The most distinctive residue of this site on lysozyme g is a glutamate that the starting minibinder surrounds with an isoleucine, a phenylalanine and a tryptophan. All structures and binding effects described here come from computation, not experiment.

Target sequence: MGSHEMAEELKHMNKYKSIIKRVGRNHGVAPSVIAGIISRETRAGTGAGLDNGWGDNGNAFGLMQVDKNYHRPRGRWDSEEHLSQATGILVDIIGSVQKKFPSWTEEQQLRGGLAAYNMGLDNVHSYSEVDKKTTGGDYSKDVLARAQFYKSNDY

Starting binder: MALTADEVFDSVDIFLIEFGGGPDADTPRKRERRARWRRRLEELLREAEPEDRERAERMLREAA

That glutamate is the target's Glu107. The binder's first helix lays Ile14 and Phe15 against it and Ile17 against target Leu144, while Asp10 pairs with target Arg111. From the second helix, Arg36 and Trp37 engage target Glu106, Arg40 hydrogen-bonds to the target's backbone at residues 102 to 104, and Leu44 rests on target Thr105.

Every substitution below is in the binder. Each variant is made from, and compared with, the best design so far, which I call the template.

## Variant 1: positions 10, 11 and 37

Asp10 to Glu, Ser11 to Leu and Trp37 to Tyr together are predicted to be severely damaging. No reliable binding pose emerges, so there are no new contacts to inspect. In the template, Asp10 binds target Arg111 and Tyr127, Ser11 only grazes the target, and Trp37 covers target Glu106 and Glu107. A smaller ring at 37 or a bulky hydrophobic group at 11 could be responsible, but the effects cannot be separated.

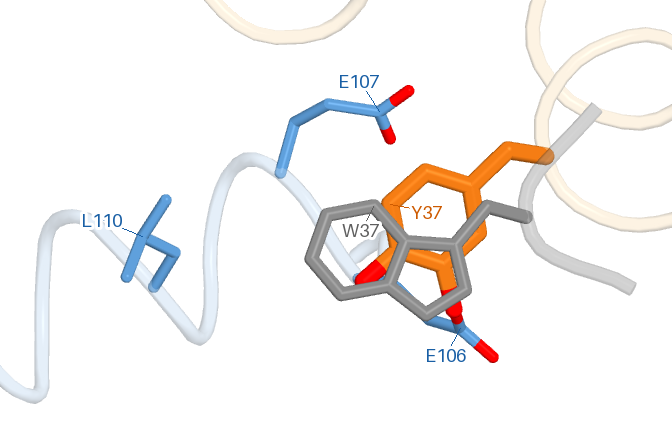
Trp37 to Tyr near target Glu106, Glu107 and Leu110, with the old side chain gray, the new one orange and target residues blue. Here and below, any dashes link polar atoms that lie close in one sampled model; the text goes by what most predictions agree on, which may be fewer bonds.

## Variant 2: position 16

Leu16 to Glu gives a far poorer predicted binder, again without a dependable pose. Leu16 only brushes target Lys151, so lost contacts explain little. The leucine may support the binder's own fold, which a charge could disturb.

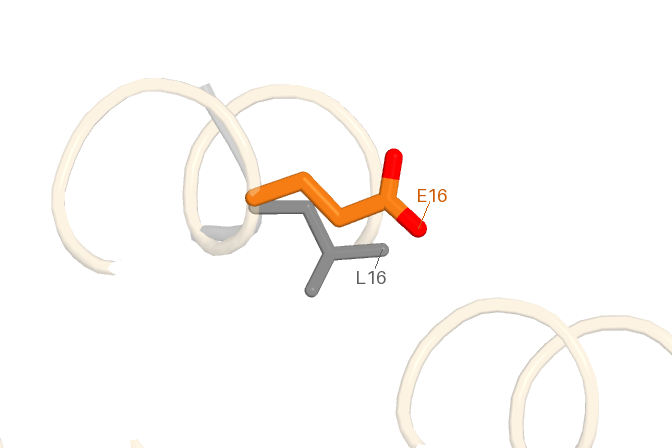
Leu16 to Glu, with no target residue close enough to draw.

## Variant 3: positions 33 and 36

Arg33 to Lys with Arg36 to Lys is predicted to be tolerated, with no real gain, so the template stays. Lys33 grazes target Gly28 as the arginine does. Lys36 keeps the salt bridge to target Glu106 but loses the packing against it, which suggests that charge is what matters here.

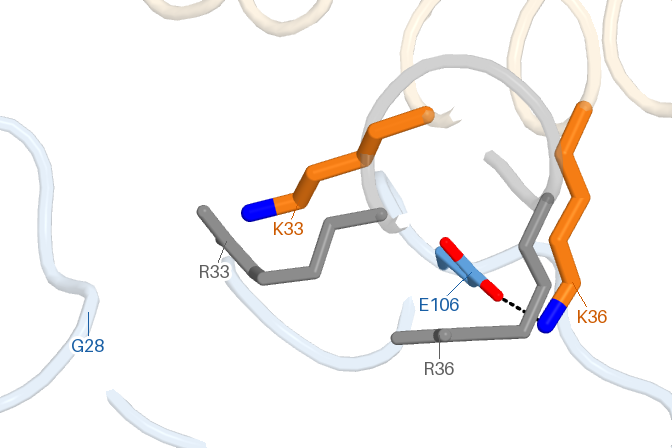
Arg36 to Lys and Arg33 to Lys, with target Gly28 and Glu106.

## Variant 4: position 30

With Lys30 to Phe, the modelled interface improves, and this becomes the template. Neither side chain has a steady target contact, so the benefit seems indirect. The binder shifts: Ser11 now hydrogen-bonds to target Thr105 and packs against Glu107, and binder Glu18 reaches target Leu110. Some contacts go, including the hydrogen bond from Trp37 to target Glu106.

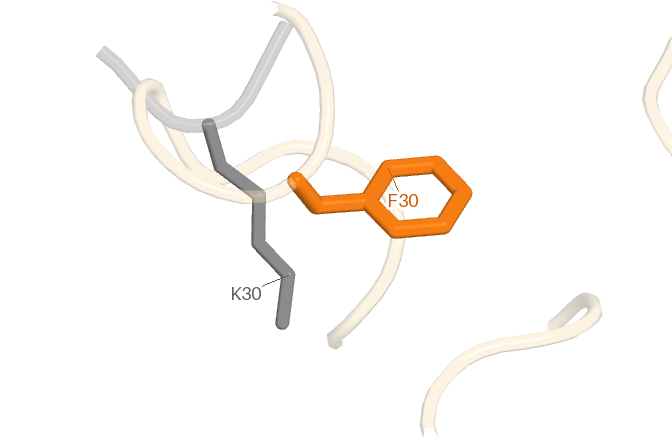
Lys30 to Phe, with the old binder laid onto the new pose and no target residue close enough to draw.

## Variant 5: position 44

Predicted affinity is lower with Leu44 to Tyr, and the substitution is dropped. In this template's shifted pose, neither leucine nor tyrosine touches the target consistently. The contacts leave the decline unexplained.

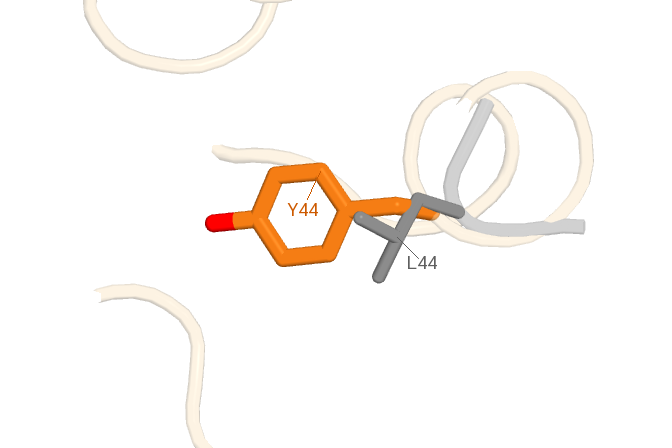
Leu44 to Tyr, with no target residue near enough to show.

## Variant 6: positions 11, 18 and 33

Ser11 to Asn, Glu18 to Gln and Arg33 to Gln are jointly predicted to boost binding, and all are carried forward. Asn11 keeps the hydrogen bond to target Thr105 and packs on Gln108 instead of Glu107. Where Glu18 only packs against the target, Gln18 hydrogen-bonds to the backbone of target Gly28 and Ala30. Gln33 trades the arginine's salt bridges with target Glu106 and Glu107 for another bond to the Gly28 backbone.

The pose shifts too, bringing binder Arg29 to target Asn26 and His27, and binder Phe30 onto target Gly28. Amides can both donate and accept hydrogen bonds, which plausibly suits this exposed backbone, though no single substitution can take the credit.

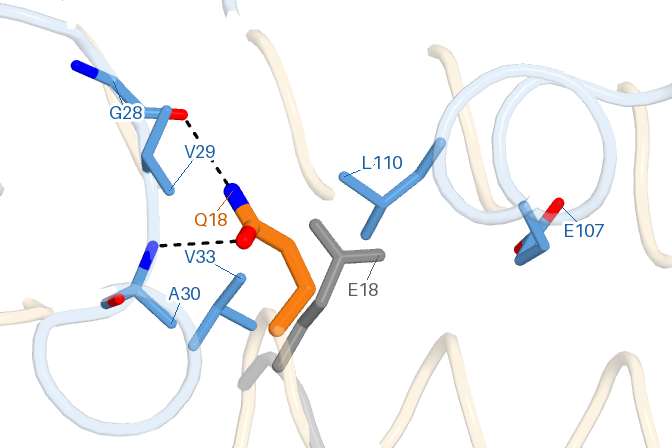
Glu18 to Gln among target Gly28, Val29, Ala30, Val33, Glu107 and Leu110.

## Variant 7: position 44

The modelled interface deteriorates sharply with Leu44 to Val. In the current template, Leu44 is back on target Thr105, and the shorter valine loses that contact. The binder moves, and Arg29 lets go of target Asn26 and His27. Reach may matter here, and valine is also a weaker helix former.

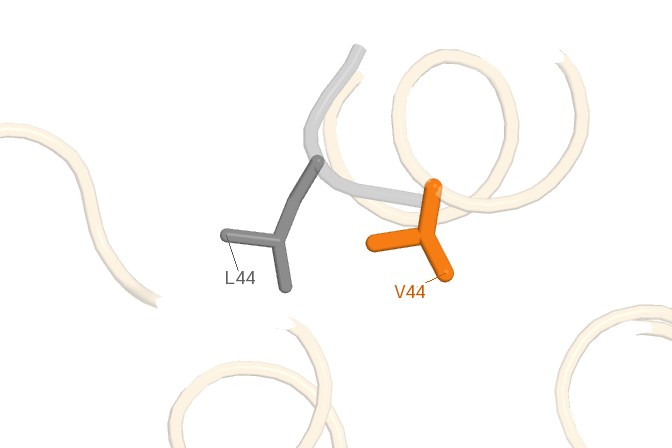
Leu44 to Val, with the old binder laid onto the new pose and no target residue in drawing range.

## Variant 8: position 10

Asp10 to Glu is predicted to diminish binding and is not kept. Glutamate makes the same salt bridge with target Arg111 and the same hydrogen bond to Tyr127. The pose shifts, however: Ile14 comes off target Arg111 and Arg29 loses its bond to target Asn26, while Asn11 and Gln18 gain some packing. In this setting, the extra methylene may nudge the binder out of place.

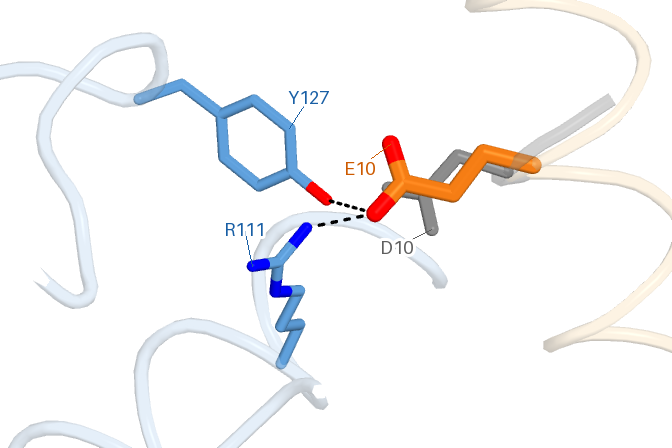
Asp10 to Glu beside target Arg111 and Tyr127.

## Variant 9: positions 25 and 44

Combining Ala25 to Gln with Leu44 to Tyr makes a much poorer predicted binder. Gln25 only skims target Ala30, and Tyr44 loses the leucine's contact with target Thr105. Binder Arg40 also loses its hydrogen bonds to the backbone of target Pro102, Ser103 and Trp104. That end of the interface seems to loosen, but this variant alone cannot say which substitution is responsible.

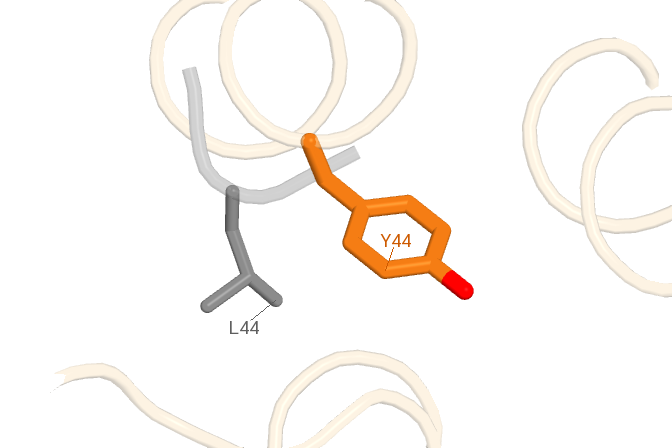
Leu44 to Tyr, with the old binder overlaid on the new pose and no target residue close enough to draw.

## Variant 10: position 41

Leu41 to Ile is predicted to be damaging. Both isomers make only marginal contact with target Glu107. Elsewhere, binder Ile17 and Gly20 gain backbone hydrogen bonds, but Arg29, Phe30 and Arg40 each lose some hold on the target. Isoleucine branches next to the backbone, which may disturb how the second helix sits.

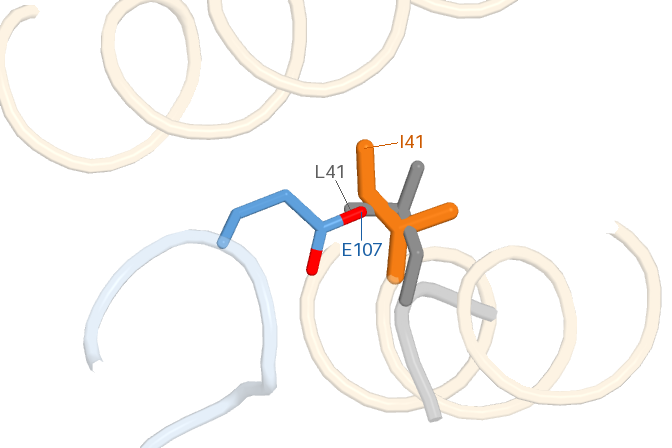
Leu41 to Ile next to target Glu107.

## Variant 11: positions 24 and 33

Predicted affinity is lower for Asp24 to Gly plus Gln33 to Thr. Glycine gives up the salt bridge to target Lys21, and threonine loses the hydrogen bond to the target's Gly28 backbone, merely grazing Glu107. Binder Arg29 also leaves target Asn26 and His27. Either substitution could account for the decline, since each removes a polar link.

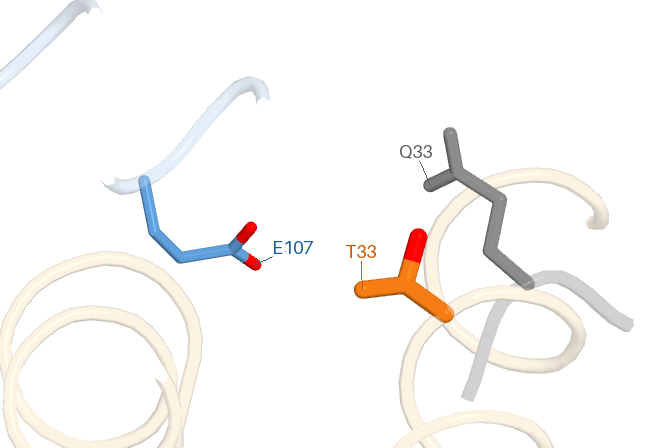
Gln33 to Thr near target Glu107, with the old binder laid onto the new pose.

## Variant 12: position 18

Gln18 to Ala is predicted to diminish binding greatly. Glutamine hydrogen-bonds to the backbone of target Gly28 and Ala30 and packs against Val29 and Ala30, whereas alanine hardly reaches Ala30. New backbone bonds from binder Ile17 and Gly20 do not compensate. This single substitution is good evidence that Gln18 anchors the modelled interface.

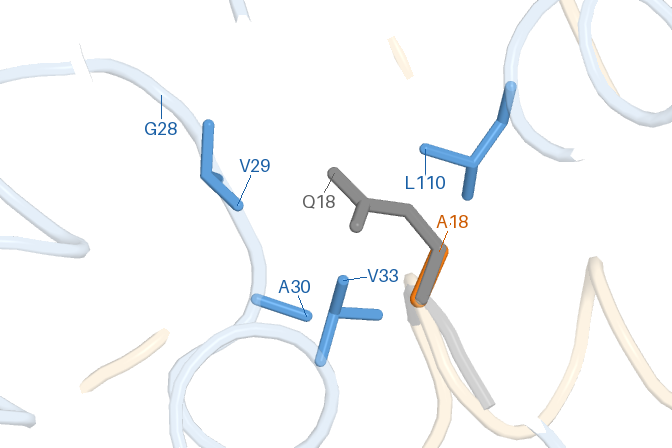
Gln18 to Ala, facing target Gly28, Val29, Ala30, Val33 and Leu110.

## Variant 13: position 17

Ile17 to Asp yields a far poorer predicted binder, with no trustworthy pose. Isoleucine packs against target Leu144. An aspartate there would have to shed water to sit against a hydrocarbon side chain, which is the likely cost.

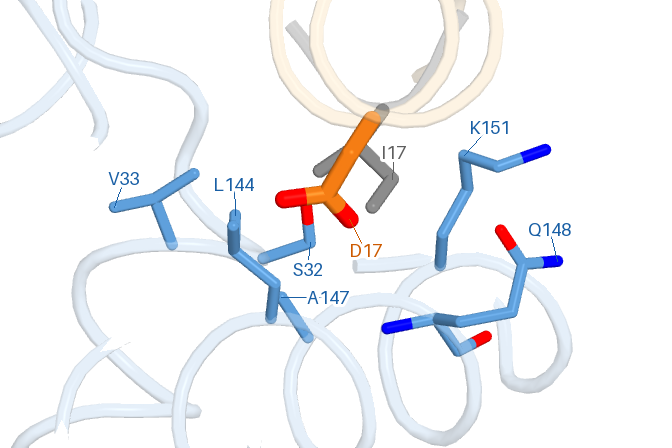
Ile17 to Asp, laid onto the earlier design's pose, near target Ser32, Val33, Leu144, Ala147, Gln148 and Lys151.

## Variant 14: positions 10 and 44

Asp10 to Glu together with Leu44 to Tyr is predicted to be advantageous, and the pair enters the template. Glu10 keeps the aspartate's links to target Arg111 and Tyr127. Tyr44 now packs on target Thr105 and adds a hydrogen bond to Gln108, which leucine cannot make. Binder Leu41 settles against target Glu107, although Asn11, Ile14 and Gln18 lose some packing.

Glu10 alone is unfavorable on the same template in variant 8, and Tyr44 alone is unfavorable on an earlier one in variant 5. The glutamate may position the binder so that the tyrosine can reach its partner, but that coupling is an inference.

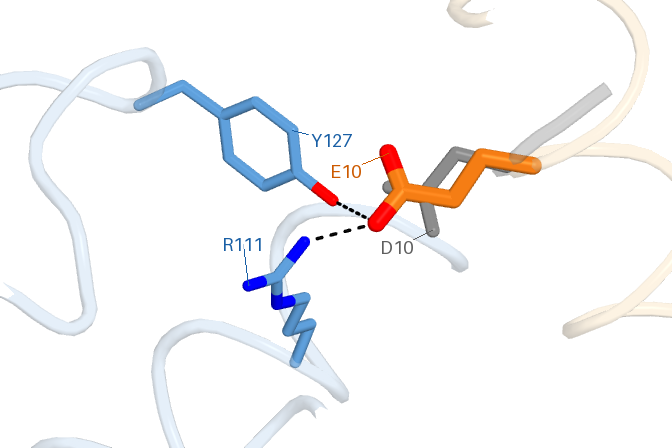
Asp10 to Glu with target Arg111 and Tyr127.

## Variant 15: positions 10, 18 and 44

With Glu10 to Met, Gln18 to Tyr and Tyr44 to Asn, the modelled interface deteriorates badly. Methionine loses the salt bridge to target Arg111 and the hydrogen bond to Tyr127. Asn44 still touches target Thr105 but no longer bonds to Gln108, and binder Asn11 loses its bond to Thr105. Tyr18 keeps the backbone hydrogen bonds and packs more widely, reaching target Val33 and Leu110. The lost polar links look like the cause, though Tyr18 is not tested alone.

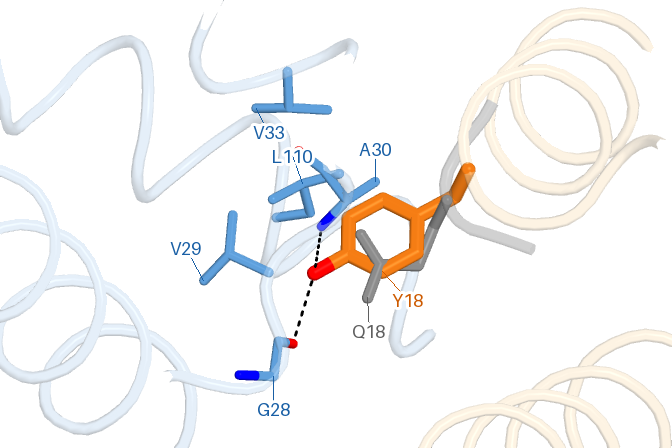
Gln18 to Tyr among target Gly28, Val29, Ala30, Val33 and Leu110.

## Variant 16: position 25

Predicted affinity is much lower with Ala25 to Gln. This loop alanine has no steady target contact, while glutamine packs on target Pro31. Binder Gln18 and Gln33 both lose their hydrogen bonds to the target's backbone, so the larger side chain may prop the binder away from that loop. The substitution could also explain much of the decline in variant 9.

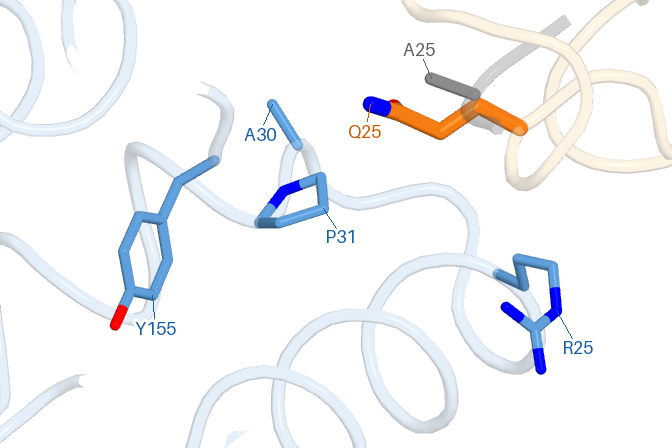
Ala25 to Gln near target Arg25, Ala30, Pro31 and Tyr155.

## Variant 17: position 9

Phe9 to Asp is predicted to be tolerated but brings no clear benefit, so it is not adopted. Neither residue holds a contact with the target, and the interface changes only in that Gln18 regains its packing on target Val29. The contrast with Ile17 to Asp suggests that the cost of a new charge depends on where it sits.

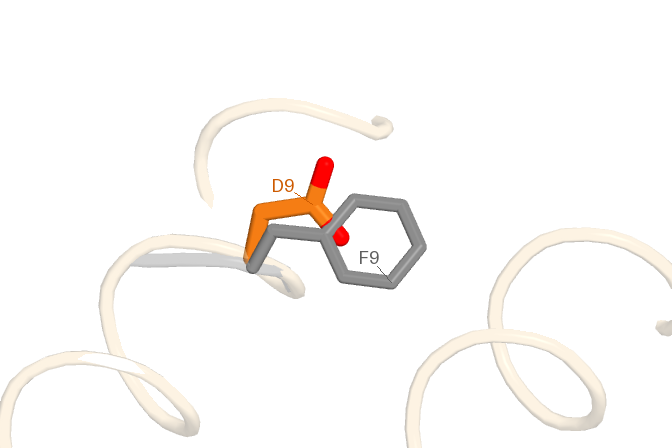
Phe9 to Asp, with no target residue close enough to draw.

## What this target wants

The best design is variant 14, a far better predicted binder than the start, with a confidently modelled interface. It carries Glu10, Asn11, Gln18, Phe30, Gln33 and Tyr44.

Final sequence: MALTADEVFENVDIFLIQFGGGPDADTPRFREQRARWRRRLEEYLREAEPEDRERAERMLREAA

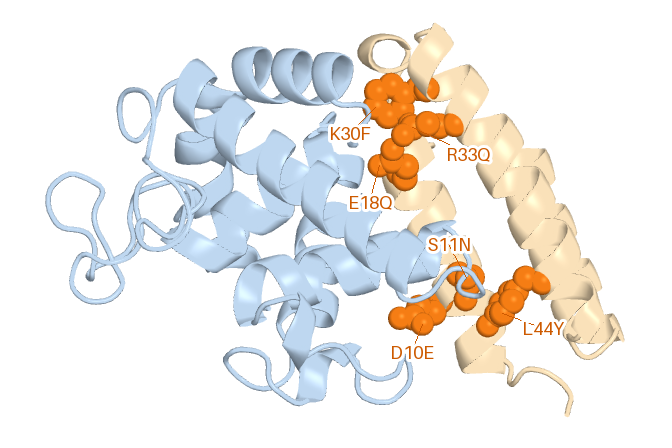
The final complex, with the target pale blue, the binder pale orange and side chains that differ from the start as orange spheres.

The predictions favor a hydrophobic center: binder Ile14, Phe15, Trp37 and Leu41 around target Glu107, and Ile17 on target Leu144. Along the target's loop at residues 28 to 30, they favor side chains long enough to hydrogen-bond to its backbone, especially Gln18, with Gln33 and the ring of Phe30 alongside.

Around that center, the favored design matches charges, with acids at binder positions 10 and 24 for target Arg111 and Lys21, and Arg or Lys at 36 for target Glu106. Binder Arg40 holds the target's backbone at 102 to 104, and Asn11 bonds to target Thr105. Tyr44 is favored only alongside Glu10, where it reaches target Gln108.

The predictions argue against acids at binder positions 16 and 17, trimming Gln18 to alanine, enlarging Ala25 to glutamine, and placing the beta-branched Ile at 41 or Val at 44. Since the pose can shift, a substitution is best judged on the template that will carry it.